# Mutations in a minibinder against GTP cyclohydrolase MptA

A leucine on a loop of GTP cyclohydrolase MptA marked the site studied here, touching two helices of a 76-residue minibinder at once. Beside that loop, the target's strands offered a mixture of aromatic, aliphatic and charged side chains. All structures and outcomes below were predicted by a model, and none was tested experimentally.

Target sequence: MINTQDELPKHPLKLERVGIKNLKTLIRIDRNHKEYRHIPRINIFMDLEEDKKGVHMSRFIESITEILEDEVQMNHKSLEQIGKHILEKLKIKHSYLSAEIEFQSEIPIYELTPVSKKDTIEVHDIKVKLNNNNGSWIKVLEASVIGNTACPHALAVNKKGTHIQRAVGTLRIETDFDNEIDLEEMVNVIENSFSAKVYTLLKTEDESFVVDKMYENPFFVEDVCRNILSISSKKFKRSKIHAECLSHESIHRHDVFAEGAVET

Starting binder sequence: MDKEEELAYIRDAAIAIAFKAQDRLAYALEYFWQANEGEPKKIENFLEKILKDGPLTPDDKAEFKALIDRHKRINS

Backbone model:
């Protein structure tokens, strides 16, 4: 019986990316002396040369499954660490020139409420992507954070108040693997760029504090985006930094949006 | 149902009620429970905060309170 994946392809063309999308598995991360269990969505790809005997997708899937079974049993310090281990083990088995892995996951941040000082956790969306291009390792870290804006224009003309809306700020940093970037610090930068940060649970005194912050810091969507870029460019060096803000305008049927990029 | 199974049931039921109200609340409860395993008083305090300050309907509040009472009994 002939295995067709071991023969030359009918059309000998290079493929840039072959692999697996939307794999979910349990991953354990230790952070700040606490263990968190995550079920990230994982995408894994490698290149396929035009003159190579084909990659058996079943063998590729088997390799990924075996590697992940080992990694699930271990506690890790970061998604970057586990992603690099996975791609290194894949290189031994499949001899790729270029490969990538992306995790779509969450970061829980243990903190205190602003006035009542009660323990709480705020959960934010993150993405961690690694590329290995023939031994050159690049990472892309992304955090998306929900916050608040208070419209400066309405506040200037209406003494009764202004419209206030939820917004989503996104910070994306591309840099060398060895450049240490703290995802919690990325979240903090975004949170401090809004009119006020938001919380999952607040008491009345905490709510009043948040309202005061909104009115003290009125911002347009473009102000939030500029705040993210300005603070990030000071904190994160040797990086390509991208920021965006999407505001769900409470008095309009449409959203408003700003984005920009800087290199440091 | 042994103690470990009953605690898992209470956790999962509380998370499900939180999810009906707001998905971010359910995620926060799930991670808070993970972060404070072995510290039942911290978990109890957070559940009480959800009951008092969370956006639960009256029927869901009654069900959630019953879960808190069960949690208190099993950890007493």

Each variant was made from, and compared with, the parent sequence, meaning the best binder up to that point.

## Phe46→Asn and Asp53→Gln

On binder helix 3, Phe46 rested against target Thr120 and Leu201, while Asp53 only grazed target Leu201, Leu202 and Lys203. The predicted interface with both mutations was far worse than that of the parent sequence. No reliable bound structure emerged. Losing the ring's hydrophobic cover was a plausible cause, though the two effects could not be separated.

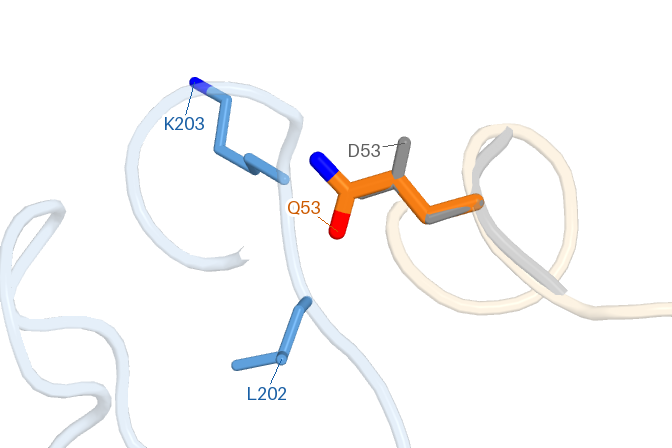
Asp53→Gln overlaid on the parent pose, with the old side chain in gray, the new one in orange, and target Leu202 and Lys203 in blue. Throughout, dashed lines are the polar contacts of just the one model drawn; the text counts only contacts that most of the models share.

## Glu37→Asp and Phe46→Tyr

Glu37, in a binder loop, formed a salt bridge with target Arg37. This variant shortened it and added a hydroxyl to Phe46, beside target Thr120 and Leu201. Given both mutations, the binder was expected to bind far worse, and its placement became uncertain. A buried hydroxyl, a shorter acid or both might have been responsible.

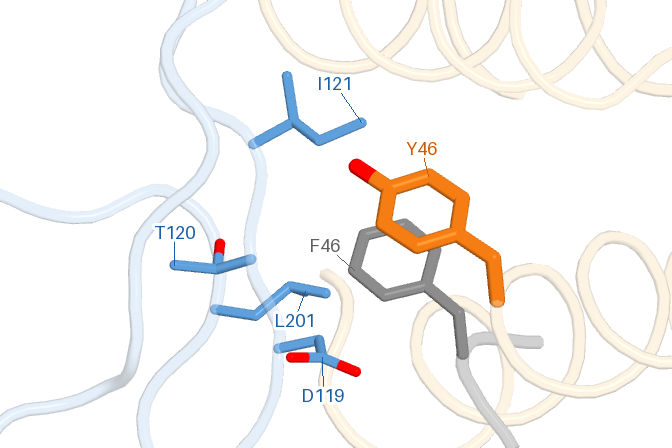
Phe46→Tyr with target Asp119, Thr120, Ile121 and Leu201.

## Ile50→Met

Ile50, on binder helix 3, made only glancing contact with target Leu201. With methionine there, predicted engagement faded sharply, leaving no dependable complex. So slight a contact did not explain so large a loss.

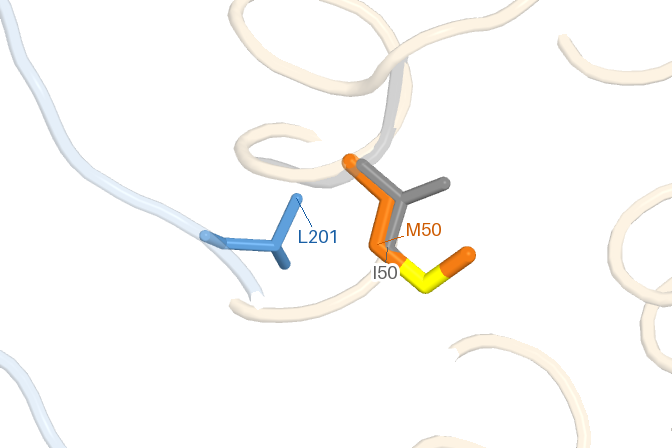
Ile50→Met overlaid on the parent pose, near target Leu201.

## Asn36→Phe

Asn36, at the end of binder helix 2, lay against target Tyr110 and hydrogen-bonded to it. In the model, phenylalanine appeared to compromise binding severely. The binder could not be placed reliably, perhaps because the ring added bulk while giving up the hydrogen bond.

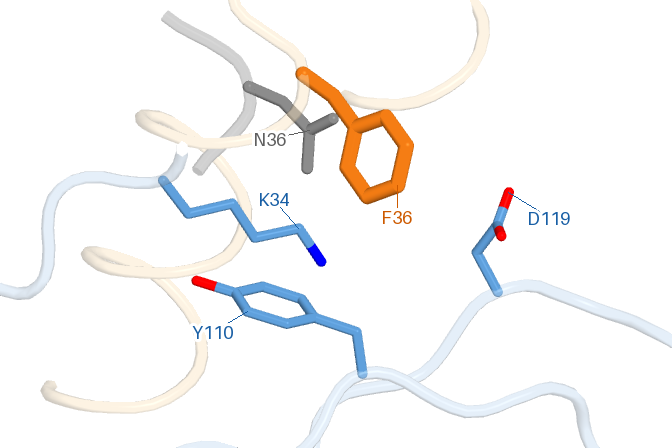
Asn36→Phe with target Lys34, Tyr110 and Asp119.

## Phe32→Val

Phe32, on binder helix 2, covered target Tyr110, Asp119, Thr120 and Ile121. The valine variant was predicted to underperform the parent sequence by a wide margin. Its contacts could not be assigned. Valine was probably too short to span this patch, and its β-branched shape is also less suited to a helix.

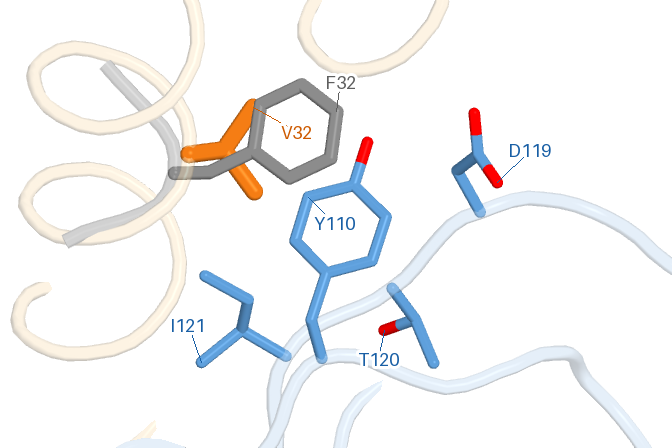
Phe32→Val overlaid on the parent pose, with target Tyr110, Asp119, Thr120 and Ile121.

## Gln34→Met

Gln34, on binder helix 2, leaned on target Arg37 and hydrogen-bonded to its backbone. With methionine, modelled binding moved steeply downward, and no convincing arrangement was found. Methionine offered similar length without the amide, suggesting that filling the space was not enough.

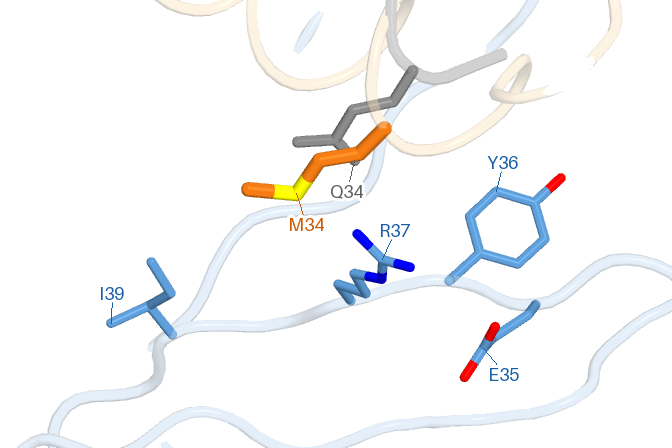
Gln34→Met with target Glu35, Tyr36, Arg37 and Ile39.

## Asn36→Asp

This mutation put an acid in place of the binder amide that hydrogen-bonded to target Tyr110. The computed interface was much poorer than that of the parent sequence, with no trustworthy geometry. Since the size hardly changed, the likely cause was the added charge or the loss of a hydrogen-bond donor.

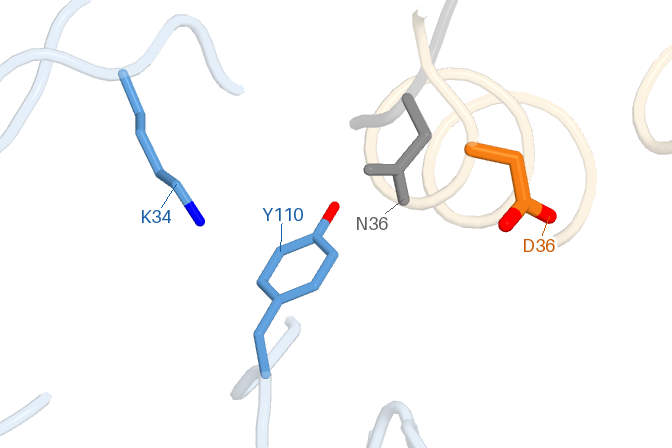
Asn36→Asp with target Lys34 and Tyr110.

## Gln34→Arg

Binder Gln34, which reached the backbone of target Arg37, was exchanged for a longer, positive residue. With arginine, the binder was expected to bind much more weakly. Its position was left unresolved. Arginine can donate hydrogen bonds, but its reach may have been unsuitable and its charge unwelcome beside the target's own arginine.

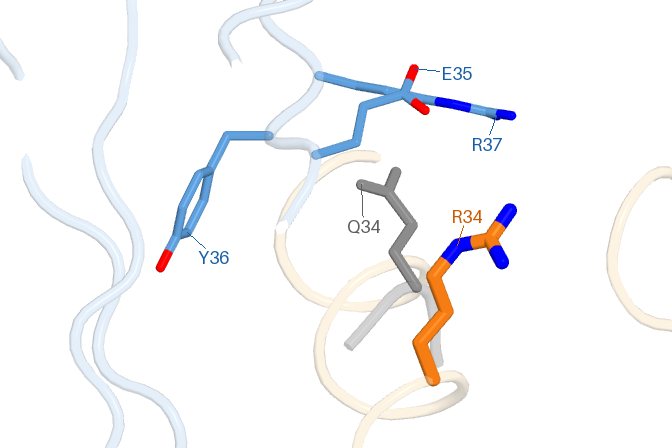
Gln34→Arg with target Glu35, Tyr36 and Arg37.

## Arg24→Met and Asp53→Ser

Arg24, on binder helix 2, formed a salt bridge with target Asp125, and binder Asp53 brushed the target loop from Leu201 to Lys203. The variant's modelled engagement fell away steeply, and no credible complex remained. The lost salt bridge was a reasonable suspect, but neither mutation was tried alone.

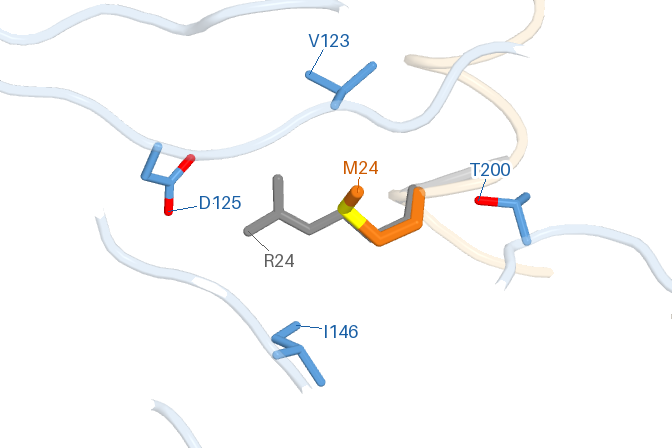
Arg24→Met overlaid on the parent pose, with target Val123, Asp125, Ile146 and Thr200.

## Ala35→Ser

Ala35, on binder helix 2, sat among target Lys34, Tyr36 and Tyr110, with its backbone hydrogen-bonded to that lysine. Serine appeared to impair predicted binding greatly. The model gave no firm placement. A hydroxyl was probably costly to bury where a methyl group had nestled against two aromatic rings.

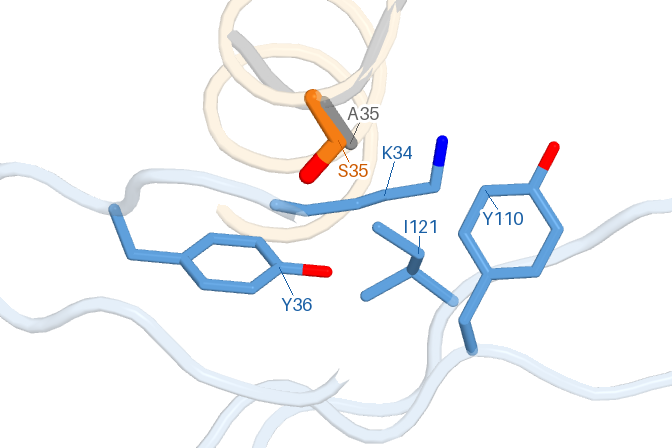
Ala35→Ser overlaid on the parent pose, with target Lys34, Tyr36, Tyr110 and Ile121.

## Gln34→Lys

Here lysine replaced the binder glutamine that contacted target Arg37 and its backbone. The variant ranked far below the parent sequence in the predictions, without a well-defined bound structure. Charge repulsion may have contributed, but neutral methionine had also fared badly, so the missing amide was the simpler explanation.

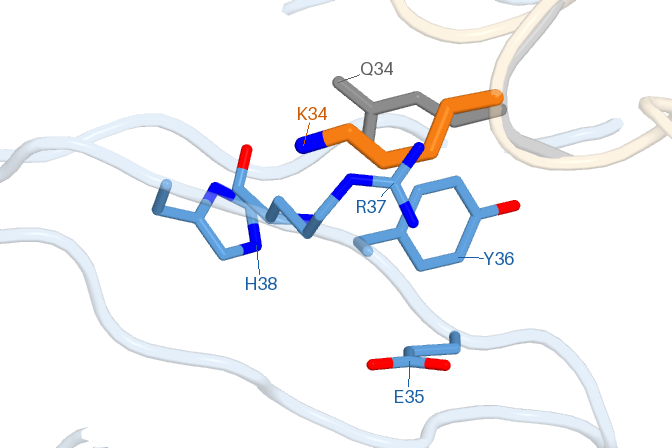
Gln34→Lys overlaid on the parent pose, with target Glu35, Tyr36, Arg37 and His38.

## Tyr27→Lys

Tyr27, on binder helix 2, touched target Val123. After the mutation to lysine, modelled binding moved upward. Lys27 kept that contact and also lay against target Glu106, forming a salt bridge. Its hydrocarbon stem likely stood in for the ring while its tip met a complementary charge. This variant became the parent sequence.

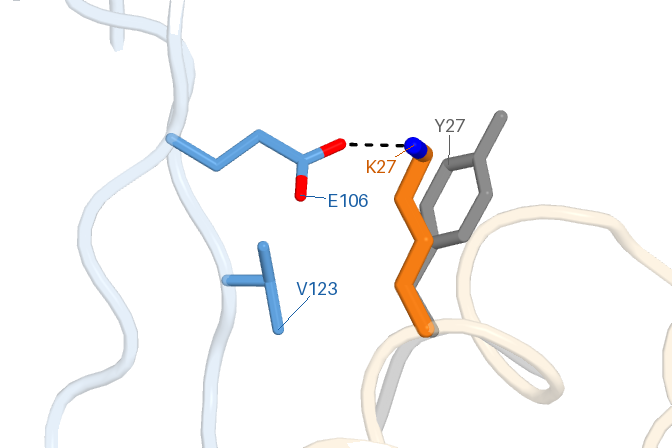
Tyr27→Lys with target Glu106 and Val123.

## Tyr31→Trp

Tyr31, on binder helix 2, was surrounded by target Tyr36, His38, Pro108, Ile121 and Val123, and hydrogen-bonded to target His38 and Glu106. The predicted interface with tryptophan was far worse than that of the parent sequence.

Trp31 kept the bond to Glu106 and reached target Arg37, but lost the bond to His38 and the contact with Ile121. Next to it, binder Phe32 came away from target Tyr110, Asp119 and Thr120. The larger ring seemed to disturb its neighbour's seating, a cost that a new hydrogen bond from binder Lys49 to the backbone of target Asp119 did not offset.

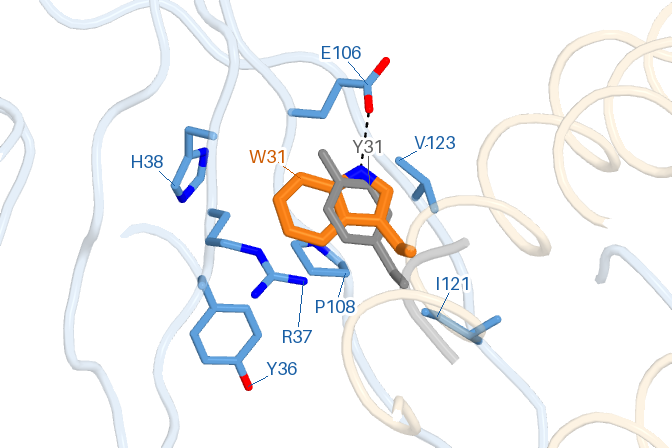
Tyr31→Trp with target Tyr36, Arg37, His38, Glu106, Pro108, Ile121 and Val123.

## Gln34→Asp and Gly54→Ala

Binder Gln34 bonded to the backbone of target Arg37, while Gly54, in a binder loop, scarcely reached target Leu201. With both mutations, the binder was expected to bind far less well, and its contacts could not be resolved. Losing the amide fitted the earlier results at position 34, although alanine might also have strained the loop.

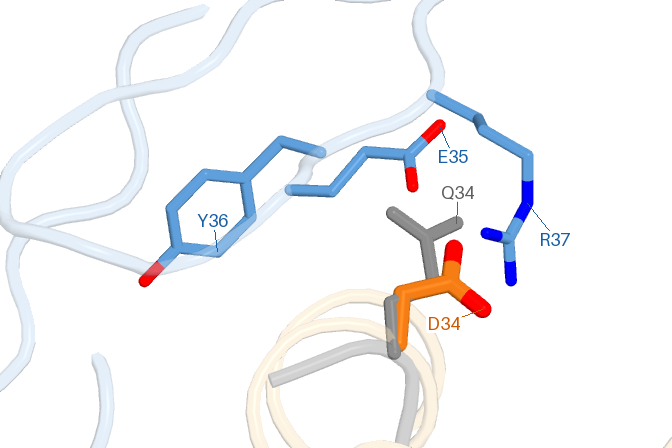
Gln34→Asp overlaid on the parent pose, with target Glu35, Tyr36 and Arg37.

## Lys49→Gln

Lys49, on binder helix 3, rested on target Leu201. With glutamine, predicted engagement intensified. Gln49 retained that contact and added one with target Lys118. Removing a positive charge probably eased the approach to this lysine-flanked patch. The mutation joined Lys27 in the parent sequence.

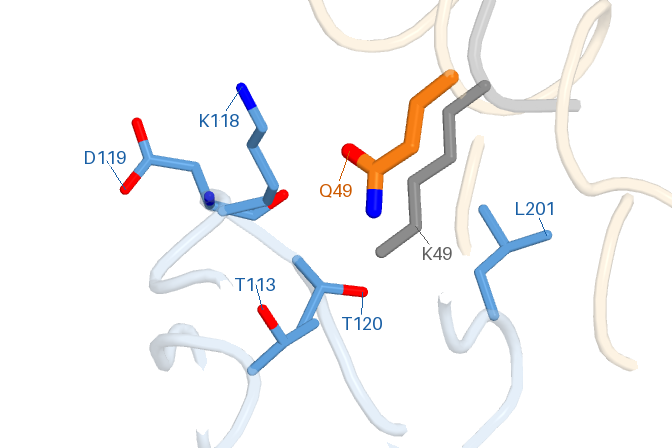
Lys49→Gln with target Thr113, Lys118, Asp119, Thr120 and Leu201.

## Tyr31→Glu and Glu37→Arg

Binder Tyr31 lay across the target strands, bonded to His38 and Glu106, and binder Glu37 paired with target Arg37. Together, the mutations appeared to damage modelled binding badly. No clear binding mode survived. Each could have brought like charges together, near target Glu106 and Arg37 respectively, and the tyrosine ring was gone as well.

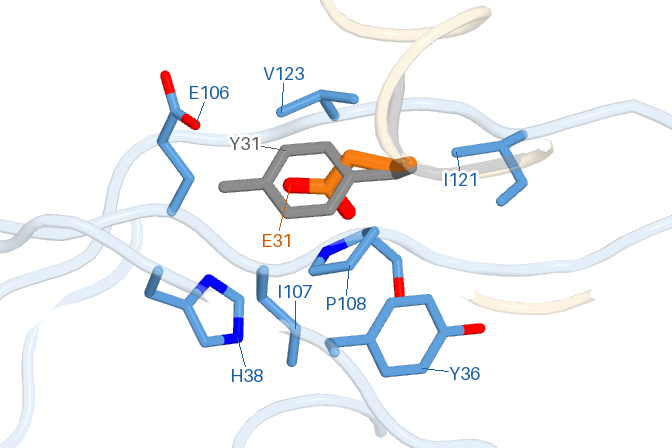
Tyr31→Glu overlaid on the parent pose, with target residues including Tyr36, His38, Glu106 and Pro108.

## Glu37→Ser and Gln49→Phe

Binder Glu37 held its salt bridge to target Arg37, and binder Gln49 touched target Lys118 and Leu201. The double variant was predicted to outperform the parent sequence.

Ser37 made no lasting target contact, whereas Phe49 spread across target Thr113, Lys118, Leu201, Leu202 and Lys203. Binder Asp53 also gained a salt bridge with target Lys203. Broader packing around the target loop plausibly outweighed the lost ion pair, though neither mutation could be credited alone. Both were carried forward.

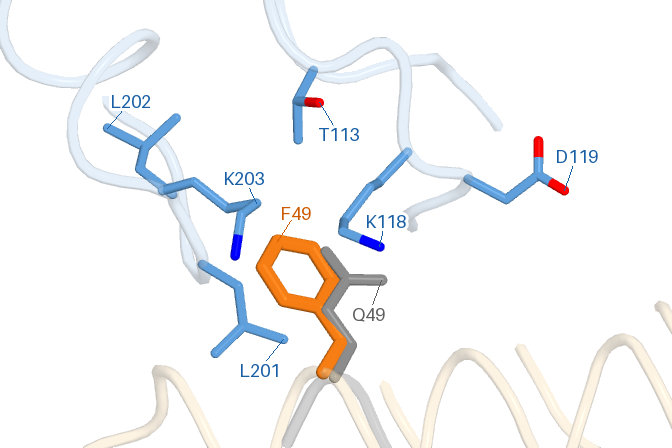
Gln49→Phe with target Thr113, Lys118, Asp119, Leu201, Leu202 and Lys203.

## The sequence and the site

The best design overall carried Tyr27→Lys, Glu37→Ser and Lys49→Phe relative to the start. It ranked far above the starting binder, and its interface was predicted with confidence.

Final binder sequence: MDKEEELAYIRDAAIAIAFKAQDRLAKALEYFWQANSGEPKKIENFLEFILKDGPLTPDDKAEFKALIDRHKRINS

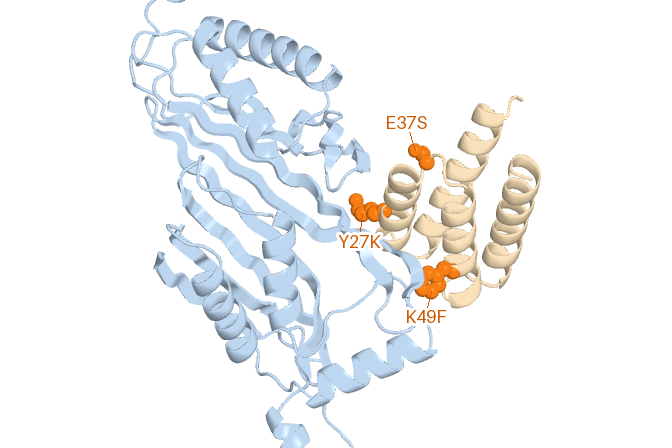
The whole final complex, with the target in pale blue, the binder in pale orange and the side chains that differ from the start as orange spheres.

The predictions favored a closely fitted binder helix 2 against the target strands. Its core was Tyr31, bonded to target His38 and Glu106, together with the broad ring of Phe32 and the small, nonpolar Ala35. Neutral amides were preferred at binder positions 34 and 36, facing the target's Arg37 backbone and Tyr110. Long positive side chains suited the target's acids, with Lys27 meeting Glu106 and, on less direct evidence, Arg24 meeting Asp125.

On binder helix 3, the favored arrangement placed Phe46 and Phe49 around target Leu201, retained Ile50, and paired Asp53 with target Lys203, although much of that evidence came from double mutations. The salt bridge from binder position 37 was dispensable, at least alongside Phe49. The predictions argued against enlarging the ring at binder position 31, shrinking it at 32, adding a hydroxyl at 35, replacing either amide, or leaving a positive charge at 49.